# Substitutions in a minibinder designed against ZapA

The target was the cell division protein ZapA from Terriglobia.

Target sequence: MDKKPVRVSIFNQSYTLLASGDASEVETLAQEVDELLHSISGKVGTADSTRIAVLACLHLADRLRTRERDLNQINSKSEQFALLLDQAIGS

Starting binder sequence: SSEEEEELEKEISAPPELFISLLEGFIKTAESAIEKNKEEKKNGGDSEELEKKIKILKELKKLFQDEKKEVKKEKKIKKALIRALFQ

Predicted starting complex, target first:
Amino acid sequence: MDKKPVRVSIFNQSYTLLASGDASEVETLAQEVDELLHSISGKVGTADSTRIAVLACLHLADRLRTRERDLNQINSKSEQFALLLDQAIGS
Amino acid sequence: SSEEEEELEKEISAPPELFISLLEGFIKTAESAIEKNKEEKKNGGDSEELEKKIKILKELKKLFQDEKKEVKKEKKIKKALIRALFQ
């Protein structure tokens, strides 16, 4: 097994996670999630940790989807624009 | 809180900023090509052919400029969405 156990604290609970690489990367991700959960908790005013976690998941899913869309759009449009410009110059 | 919101705004801004920079490069390349064809036309080149190239290059420059405006508009809308998510 190439994975190493890494202990982290998220929203006042301890977890042991398996890292297949740099343990500091896993610790950084845990810190980011912990900070997001605390931020949501402070804004919604509820103690329901499940609801707070669902809102965090929705936030992260939206962030991932937006970034993927932006990168795909940049790649596609950049290729199209470079081709159009090259055709105009070289013709 | 405010720190997490700011960090997310930076992250969603990076891909649009890259594309804006690429579009600025495309605009400058089109401008340089327009100038080169205008100079060639003054120096006795095929006037009809060079005018066609200049016209196409101007249309491409307009396209790149319009896209740049659209990307900036979308970035502004996404920032507003982030603020709503952190209310």
């Amino acid at each position: 097994m190439d994975k190493k156990p890494v202990r982290v604290s998220i929203f006042n609970q301890s977890y042991t996670l398996l890292a297949s690489g740099d343990a500091s990367e896993v610790e950084t991700l845990a810190q980011e999630v912990d900070e997001l959960l605390h931020s949501i908790s402070g804004k919604v005013g509820t103690a329901d940790s499940t609801r707070i976690a669902v809102l965090a998941c929705l936030h992260l899913a939206d962030r991932l989807r937006t970034r993927e869309r932006d990168l795909n759009q940049i790649n596609s449009k950049s290729e199209q624009f470079a081709l159009l410009l090259d055709q105009a110059i070289g013709s | 809180s405010s720190e997490e919101e700011e960090e997310l705004e930076k992250e969603i801004s990076a891909p649009p900023e890259l594309f804006i920079s690429l579009l600025e490069g495309f605009i400058k390349t089109a401008e340089s090509a327009i100038e080169k064809n205008k100079e060639e036309k003054k120096n006795g080149g095929d006037s009809e052919e060079l005018e066609k190239k200049i016209k196409i290059l101007k249309e491409l420059k307009k396209l790149f400029q319009d896209e740049k405006k659209e990307v900036k508009k979308e970035k502004k809308i996404k920032k507003a969405l982030i603020r709503a998510l952190f209310q």

All structures and binding changes reported here were computed for each variant, not measured.

## 1. Glu5, Leu57 and Phe86

Histidine in place of Glu5, aspartate in place of Leu57 and leucine in place of Phe86 were together expected to weaken binding relative to the starting design, which remained the parent. The variant could not be placed reliably on the target. Glu5 had made no lasting contact, but Leu57 had packed against target Ala88, and Phe86 against target Leu36 and His59. A charge at a nonpolar contact or the loss of the ring could each have been responsible.

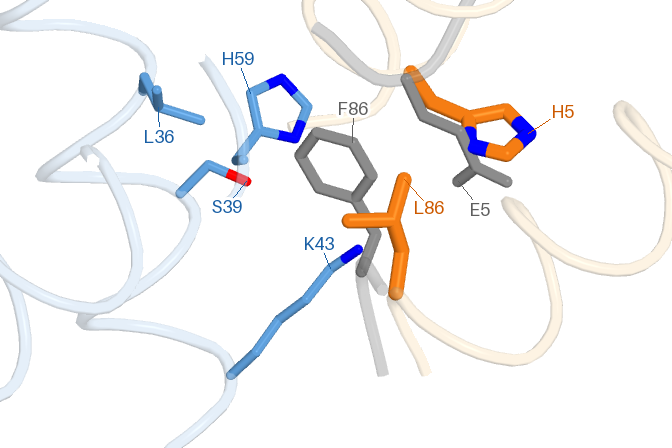
Leucine in place of Phe86 and histidine in place of Glu5, overlaid on the parent's pose near target Leu36, Ser39, Lys43 and His59, with old side chains gray, new ones orange and target residues blue. Here and below, any dashes link polar atoms that lie close in one sampled model; some don't hold up in repeat predictions, and the text doesn't count them.

## 2. Glu4 and Glu7

Leucine in place of Glu4 and arginine in place of Glu7, both in the first helix, strengthened predicted binding. Glu4 had only grazed target Ser39, whereas Leu4 packed against target Glu32, Glu35 and Leu36. Glu7 had lacked a partner, whereas Arg7 formed a salt bridge with target Glu32. Replacing acidic side chains probably suited this acidic patch, although the two effects were not separated. This design became the parent.

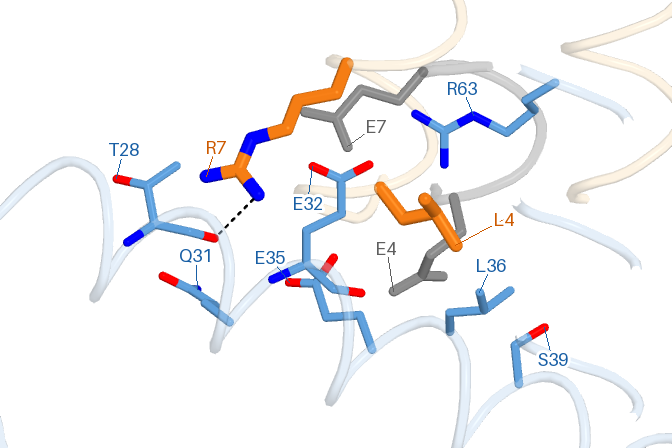
Leucine in place of Glu4 and arginine in place of Glu7, with target Glu32, Glu35, Leu36 and neighbors.

## 3. Leu63, Lys79 and Leu85

Carrying methionine in place of Leu63, leucine in place of Lys79 and serine in place of Leu85, the binder was predicted to bind better than the parent. Met63 packed against target Phe81, as leucine had, and neither Leu79 nor Ser85 engaged the target. Binder Glu3 no longer lay near the like charge of target Glu35, but binder Lys78 lost its salt bridge with target Asp70. The contacts did not clearly explain the gain. All three substitutions were carried forward.

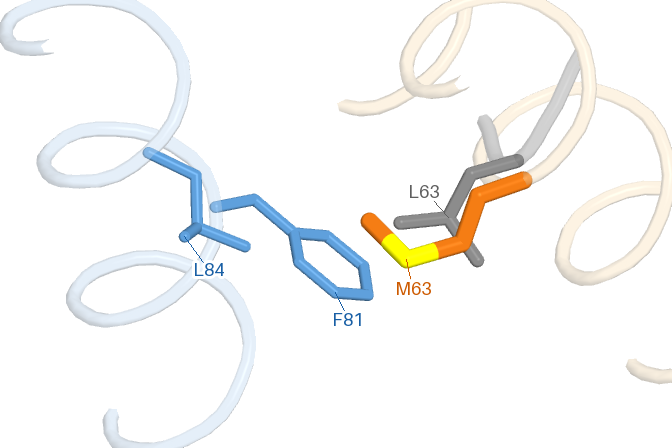
Methionine in place of Leu63, with target Phe81 and Leu84.

## 4. Lys78

With methionine in place of Lys78, in the second helix, predicted affinity fell sharply. Lysine had only brushed target Asp70 in the parent, and methionine made no stable contact. The size of the loss suggested that a positive charge near this aspartate mattered even without a persistent salt bridge. Lys78 was kept.

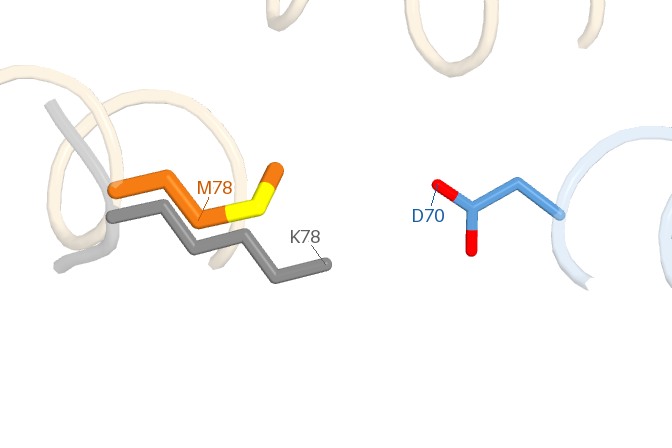
Methionine in place of Lys78, with target Asp70.

## 5. Ile77

If glutamate were put in place of Ile77, binding would probably be about the same. Neither side chain engaged the target, and new packing between binder Pro15 and target Leu71 brought no evident benefit. The parent was retained.

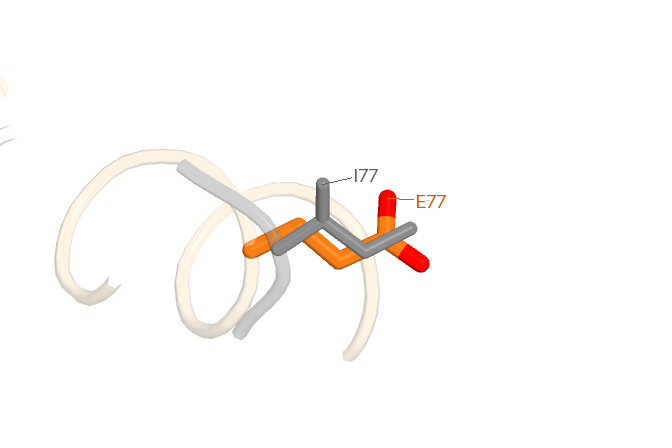
Glutamate in place of Ile77, with no target residue close enough to show.

## 6. Pro15 and Met63

The modeled complex suggested that tyrosine in place of Pro15, with leucine in place of Met63, loosened binding. Proline had rested against target Asp70, while the larger tyrosine lay against target Arg67, Leu71 and Ile74. Position 63 still packed against target Phe81. The broader contact thus brought no net gain, but the loss could not be assigned to either substitution. Neither was kept.

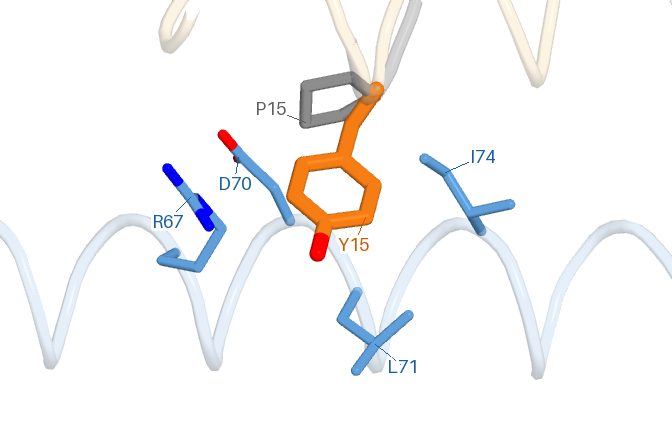
Tyrosine in place of Pro15, with target Arg67, Asp70, Leu71 and Ile74.

## 7. Lys78

Arginine in place of Lys78 was expected to improve binding. Lysine's marginal contact with target Asp70 became a salt bridge, plausibly because the guanidinium group reaches farther and pairs well with a carboxylate. Elsewhere, target Glu35 gained a salt bridge with binder Arg7, lost its contacts with binder Leu4 and again lay near binder Glu3. This design became the parent.

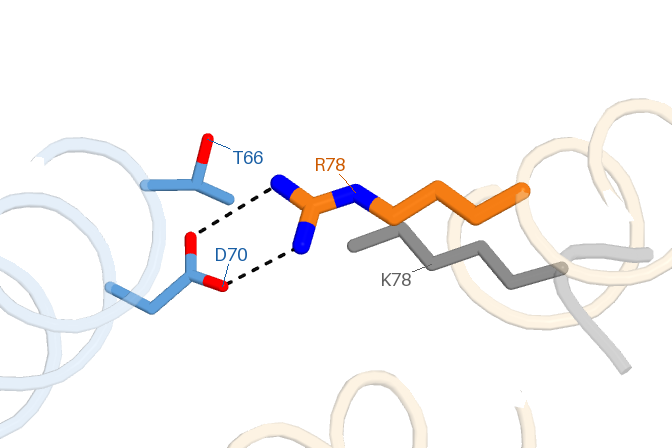
Arginine in place of Lys78, with target Thr66 and Asp70.

## 8. Leu22

Isoleucine in place of Leu22, in the first helix, strengthened computed binding. Both isomers made only glancing contact with target Ile74 and Ser78, so local contacts did not explain the gain. Farther away, binder Leu4 gained packing against target Leu36, perhaps through a small shift of the helix. Ile22 was carried forward.

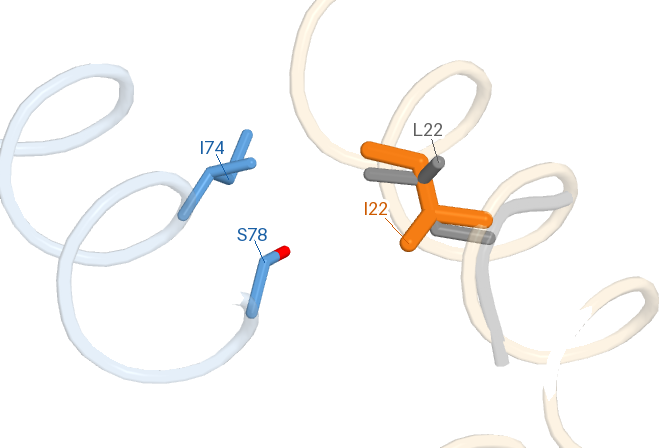
Isoleucine in place of Leu22, with target Ile74 and Ser78.

## 9. Glu35

Carrying alanine in place of its own Glu35, the binder was essentially unchanged in predicted binding. Neither residue had a partner on the target, and the parent was retained.

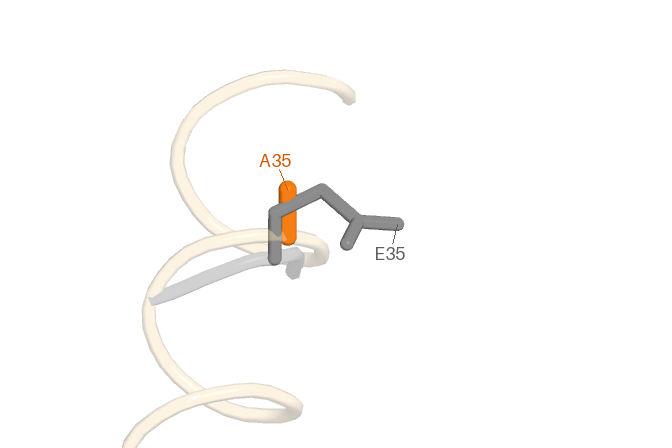
Alanine in place of binder Glu35, with no target residue in range.

## 10. Ser2

With asparagine in place of Ser2, predicted affinity was neither clearly gained nor lost. Neither polar side chain held a contact from this position near the binder's N-terminus. Ser2 was kept.

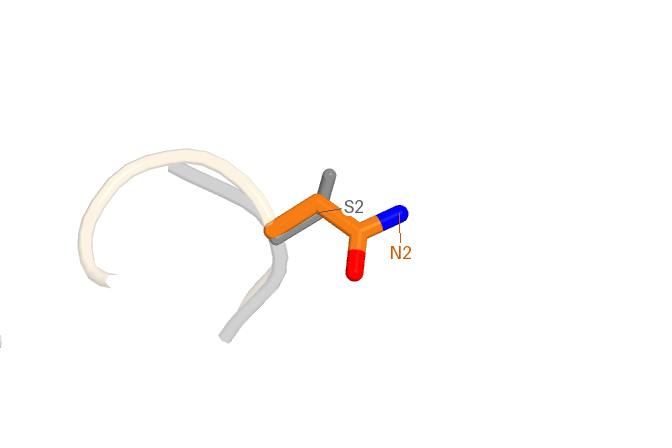
Asparagine in place of Ser2, with no target residue near enough to draw.

## 11. Arg78

If phenylalanine were put in place of Arg78, binding would probably be severely compromised. The salt bridge with target Asp70 disappeared, and the ring found no partner. Binder Leu4 also lost target Leu36, and binder Arg7 its salt bridge with target Glu35. Together with the methionine result, this suggested that nonpolar bulk could not stand in for positive charge here. Arg78 was kept.

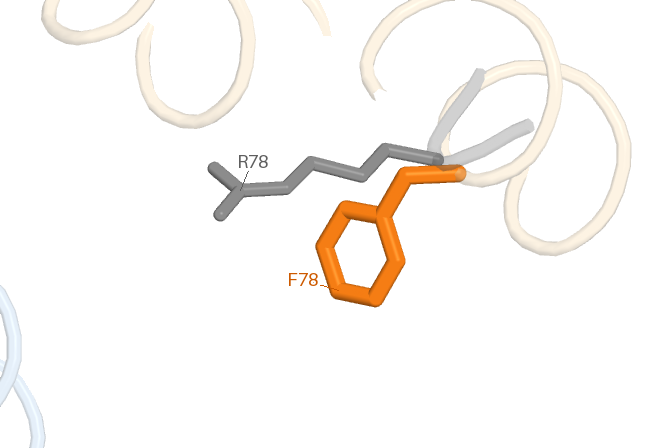
Phenylalanine in place of Arg78, with the parent overlaid on the new pose and no target residue in range.

## 12. Glu49

The modeled complex suggested that lysine in place of Glu49 did not appreciably change binding. Glutamate had made no lasting contact, and lysine only grazed target Ser91. Binder Lys53 gained a hydrogen bond to the backbone of target Ile89, but these peripheral contacts apparently added little. The parent was retained.

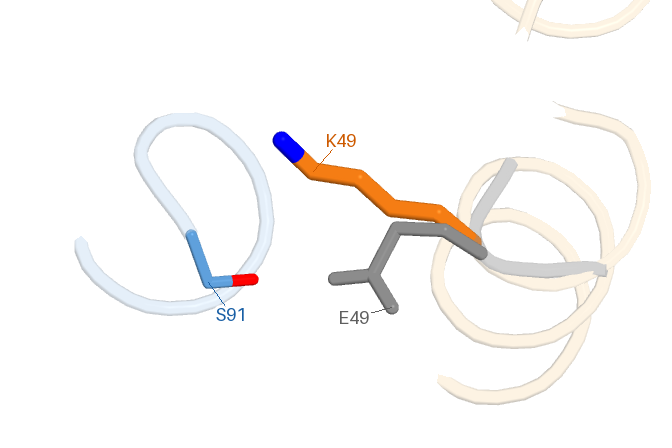
Lysine in place of Glu49, with target Ser91.

## 13. Asn43

Alanine in place of Asn43 was expected to leave binding much as it was. Neither residue engaged the target, and the substitution was not adopted.

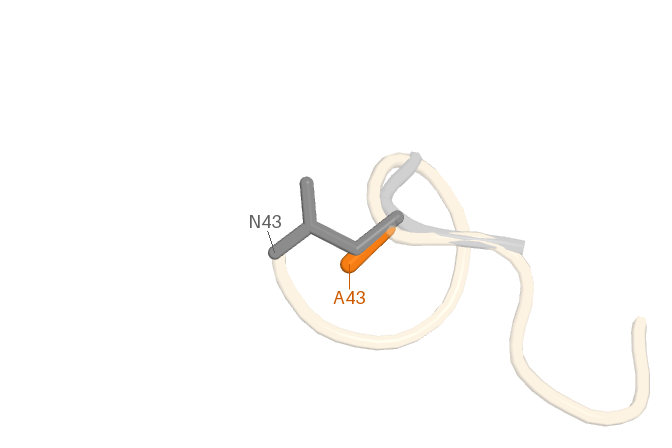
Alanine in place of Asn43, with no target residue close enough to show.

## 14. Arg7

Proline in place of Arg7 greatly weakened predicted binding. Arginine had formed salt bridges with target Glu32 and Glu35, whereas proline made no stable contact. Binder Leu4 and Leu8 also lost their packing against target Leu36 and Arg63, respectively. Proline lacks a backbone amide hydrogen, so it may have distorted the helix as well as removing the charge. Arg7 was kept.

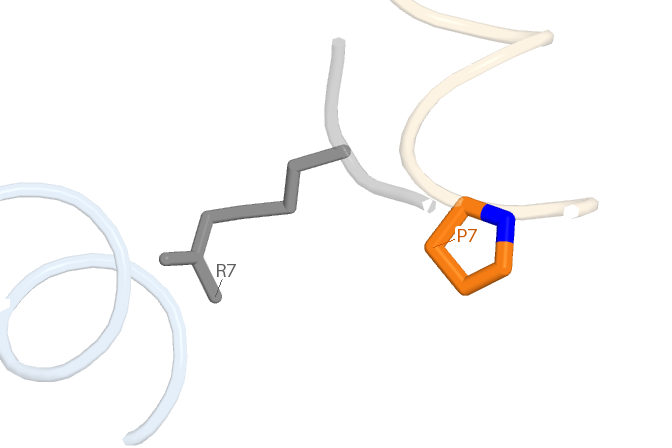
Proline in place of Arg7, with the parent overlaid on the new pose and no target residue in range.

## 15. Ile22

Carrying histidine in place of Ile22, the binder was impaired in predicted binding. Histidine packed against and hydrogen-bonded to target Ser78, which isoleucine had only brushed. However, binder Glu11 and Pro15 lost their contacts with target Arg67. The bulkier polar ring may have displaced the helix, costing more than the new bond supplied. Ile22 was kept.

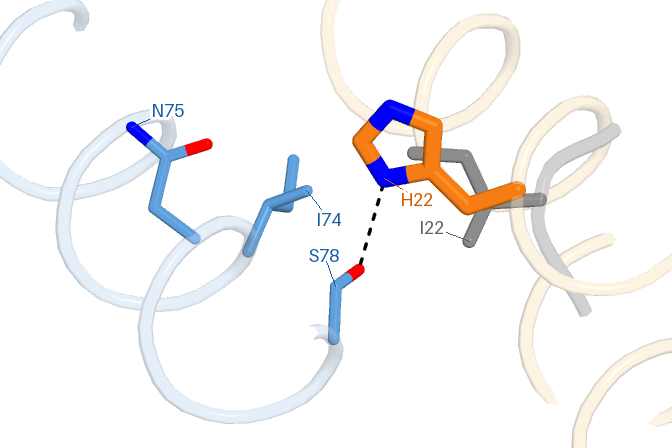
Histidine in place of Ile22, with target Ile74, Asn75 and Ser78.

## 16. Glu3

With aspartate in place of Glu3, computed affinity stayed about level. The shorter side chain still put a negative charge near target Glu35, so any repulsion presumably persisted. The parent was retained.

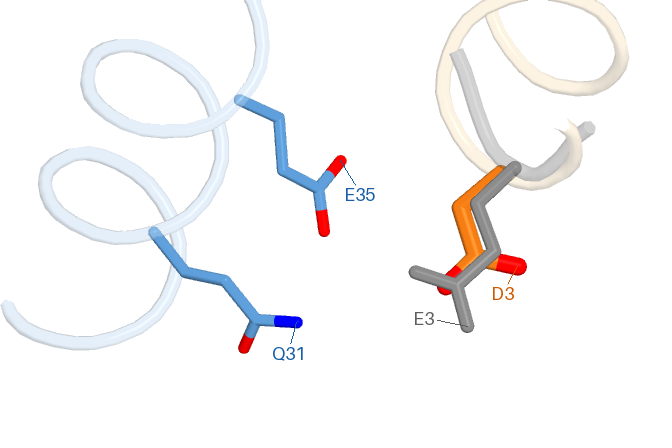
Aspartate in place of Glu3, with target Gln31 and Glu35.

## 17. Lys28, Lys36 and Lys52

If serine were put in place of Lys28, glutamate in place of Lys36 and alanine in place of Lys52, binding would probably be little affected. None of these positions engaged the target before or after, which may explain why the large change in charge was tolerated. The lysines were kept.

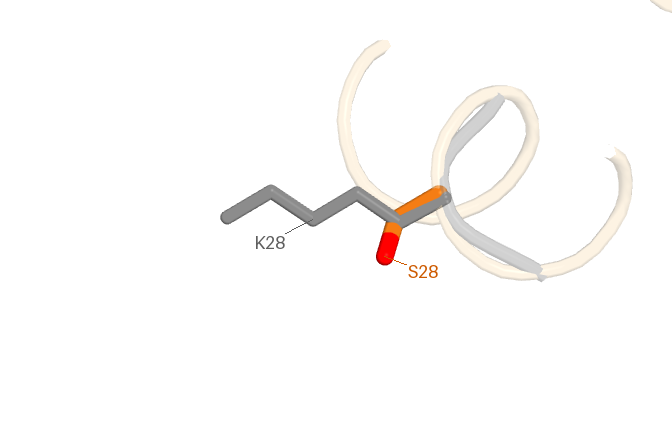
Serine in place of Lys28, with no target residue near enough to draw.

## 18. Leu8

The modeled complex suggested that glutamine in place of Leu8 loosened binding substantially. Leucine had packed against target Arg63, whose long side chain offers a partly nonpolar surface. Glutamine made no stable contact, and binder Leu4 lost target Leu36. Hydrophobic packing here appeared to anchor this end of the first helix, and Leu8 was kept.

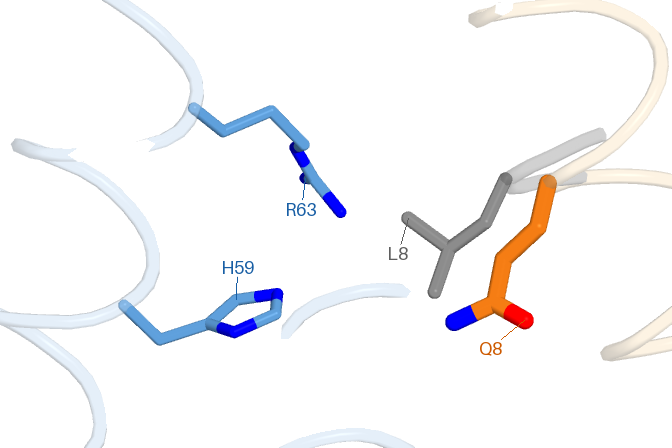
Glutamine in place of Leu8, with target His59 and Arg63.

## 19. Arg7, Arg78 and Ser85

Serine in place of Arg7, lysine in place of Arg78 and methionine in place of Ser85 were together expected to weaken binding. Ser7 hydrogen-bonded to target Glu32 but could not replace the salt bridges, Lys78 did not hold target Asp70, and Met85 found no partner. New contacts from binder Ser2 and Glu3 to target Glu35 evidently did not compensate. The lost salt bridges were a likely cause, though no substitution was isolated. The parent was retained.

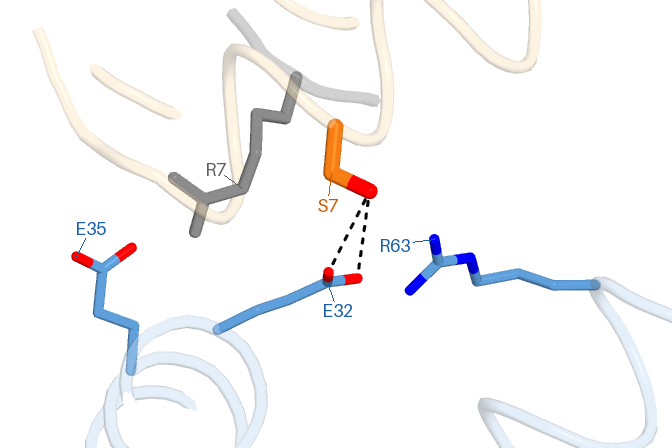
Serine in place of Arg7, with target Glu32, Glu35 and Arg63.

## Final design and interface requirements

Design 8 was the best overall and was predicted, with a confident interface, to bind far better than the starting binder. It carried the new residues Leu4, Arg7, Ile22, Met63, Arg78, Leu79 and Ser85.

Final binder sequence: SSELEERLEKEISAPPELFISILEGFIKTAESAIEKNKEEKKNGGDSEELEKKIKILKELKKMFQDEKKEVKKEKKIRLALIRASFQ

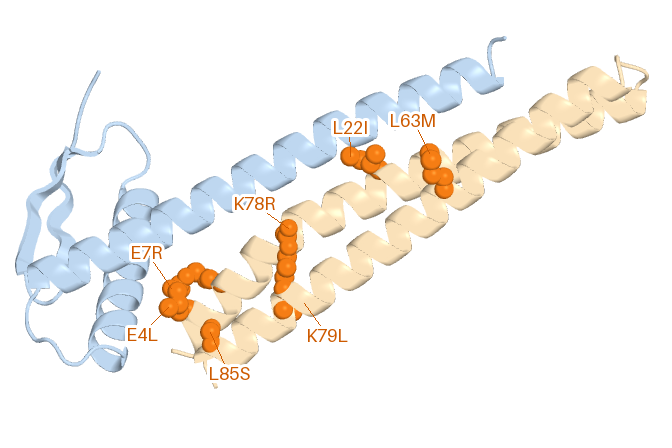
The final complex, with the target pale blue, the binder pale orange and side chains that differ from the start as orange spheres.

The modeled interface rested on a hydrophobic core. Binder Phe19, Leu23, Phe26, Met63 and Phe64 surrounded target Phe81, while binder Thr29, Ala33, Leu57 and Leu60 extended the packing across target Leu84, Leu85, Ala88 and Ile89. Binder Glu11 and Glu67 paired with target Arg63 and Lys77, respectively. Most of these positions were never varied, so their importance was inferred from contacts.

Beyond the core, the predictions favored arginine at binder position 7, facing target Glu32 and Glu35, and at position 78, facing target Asp70. They also favored leucine at positions 4 and 8, against target Leu36 and Arg63, and isoleucine at position 22. They disfavored nonpolar residues at position 78, proline at 7, glutamine at 8 and histidine at 22. Substitutions away from the interface mostly made little predicted difference, and added contacts did not by themselves mean tighter predicted binding.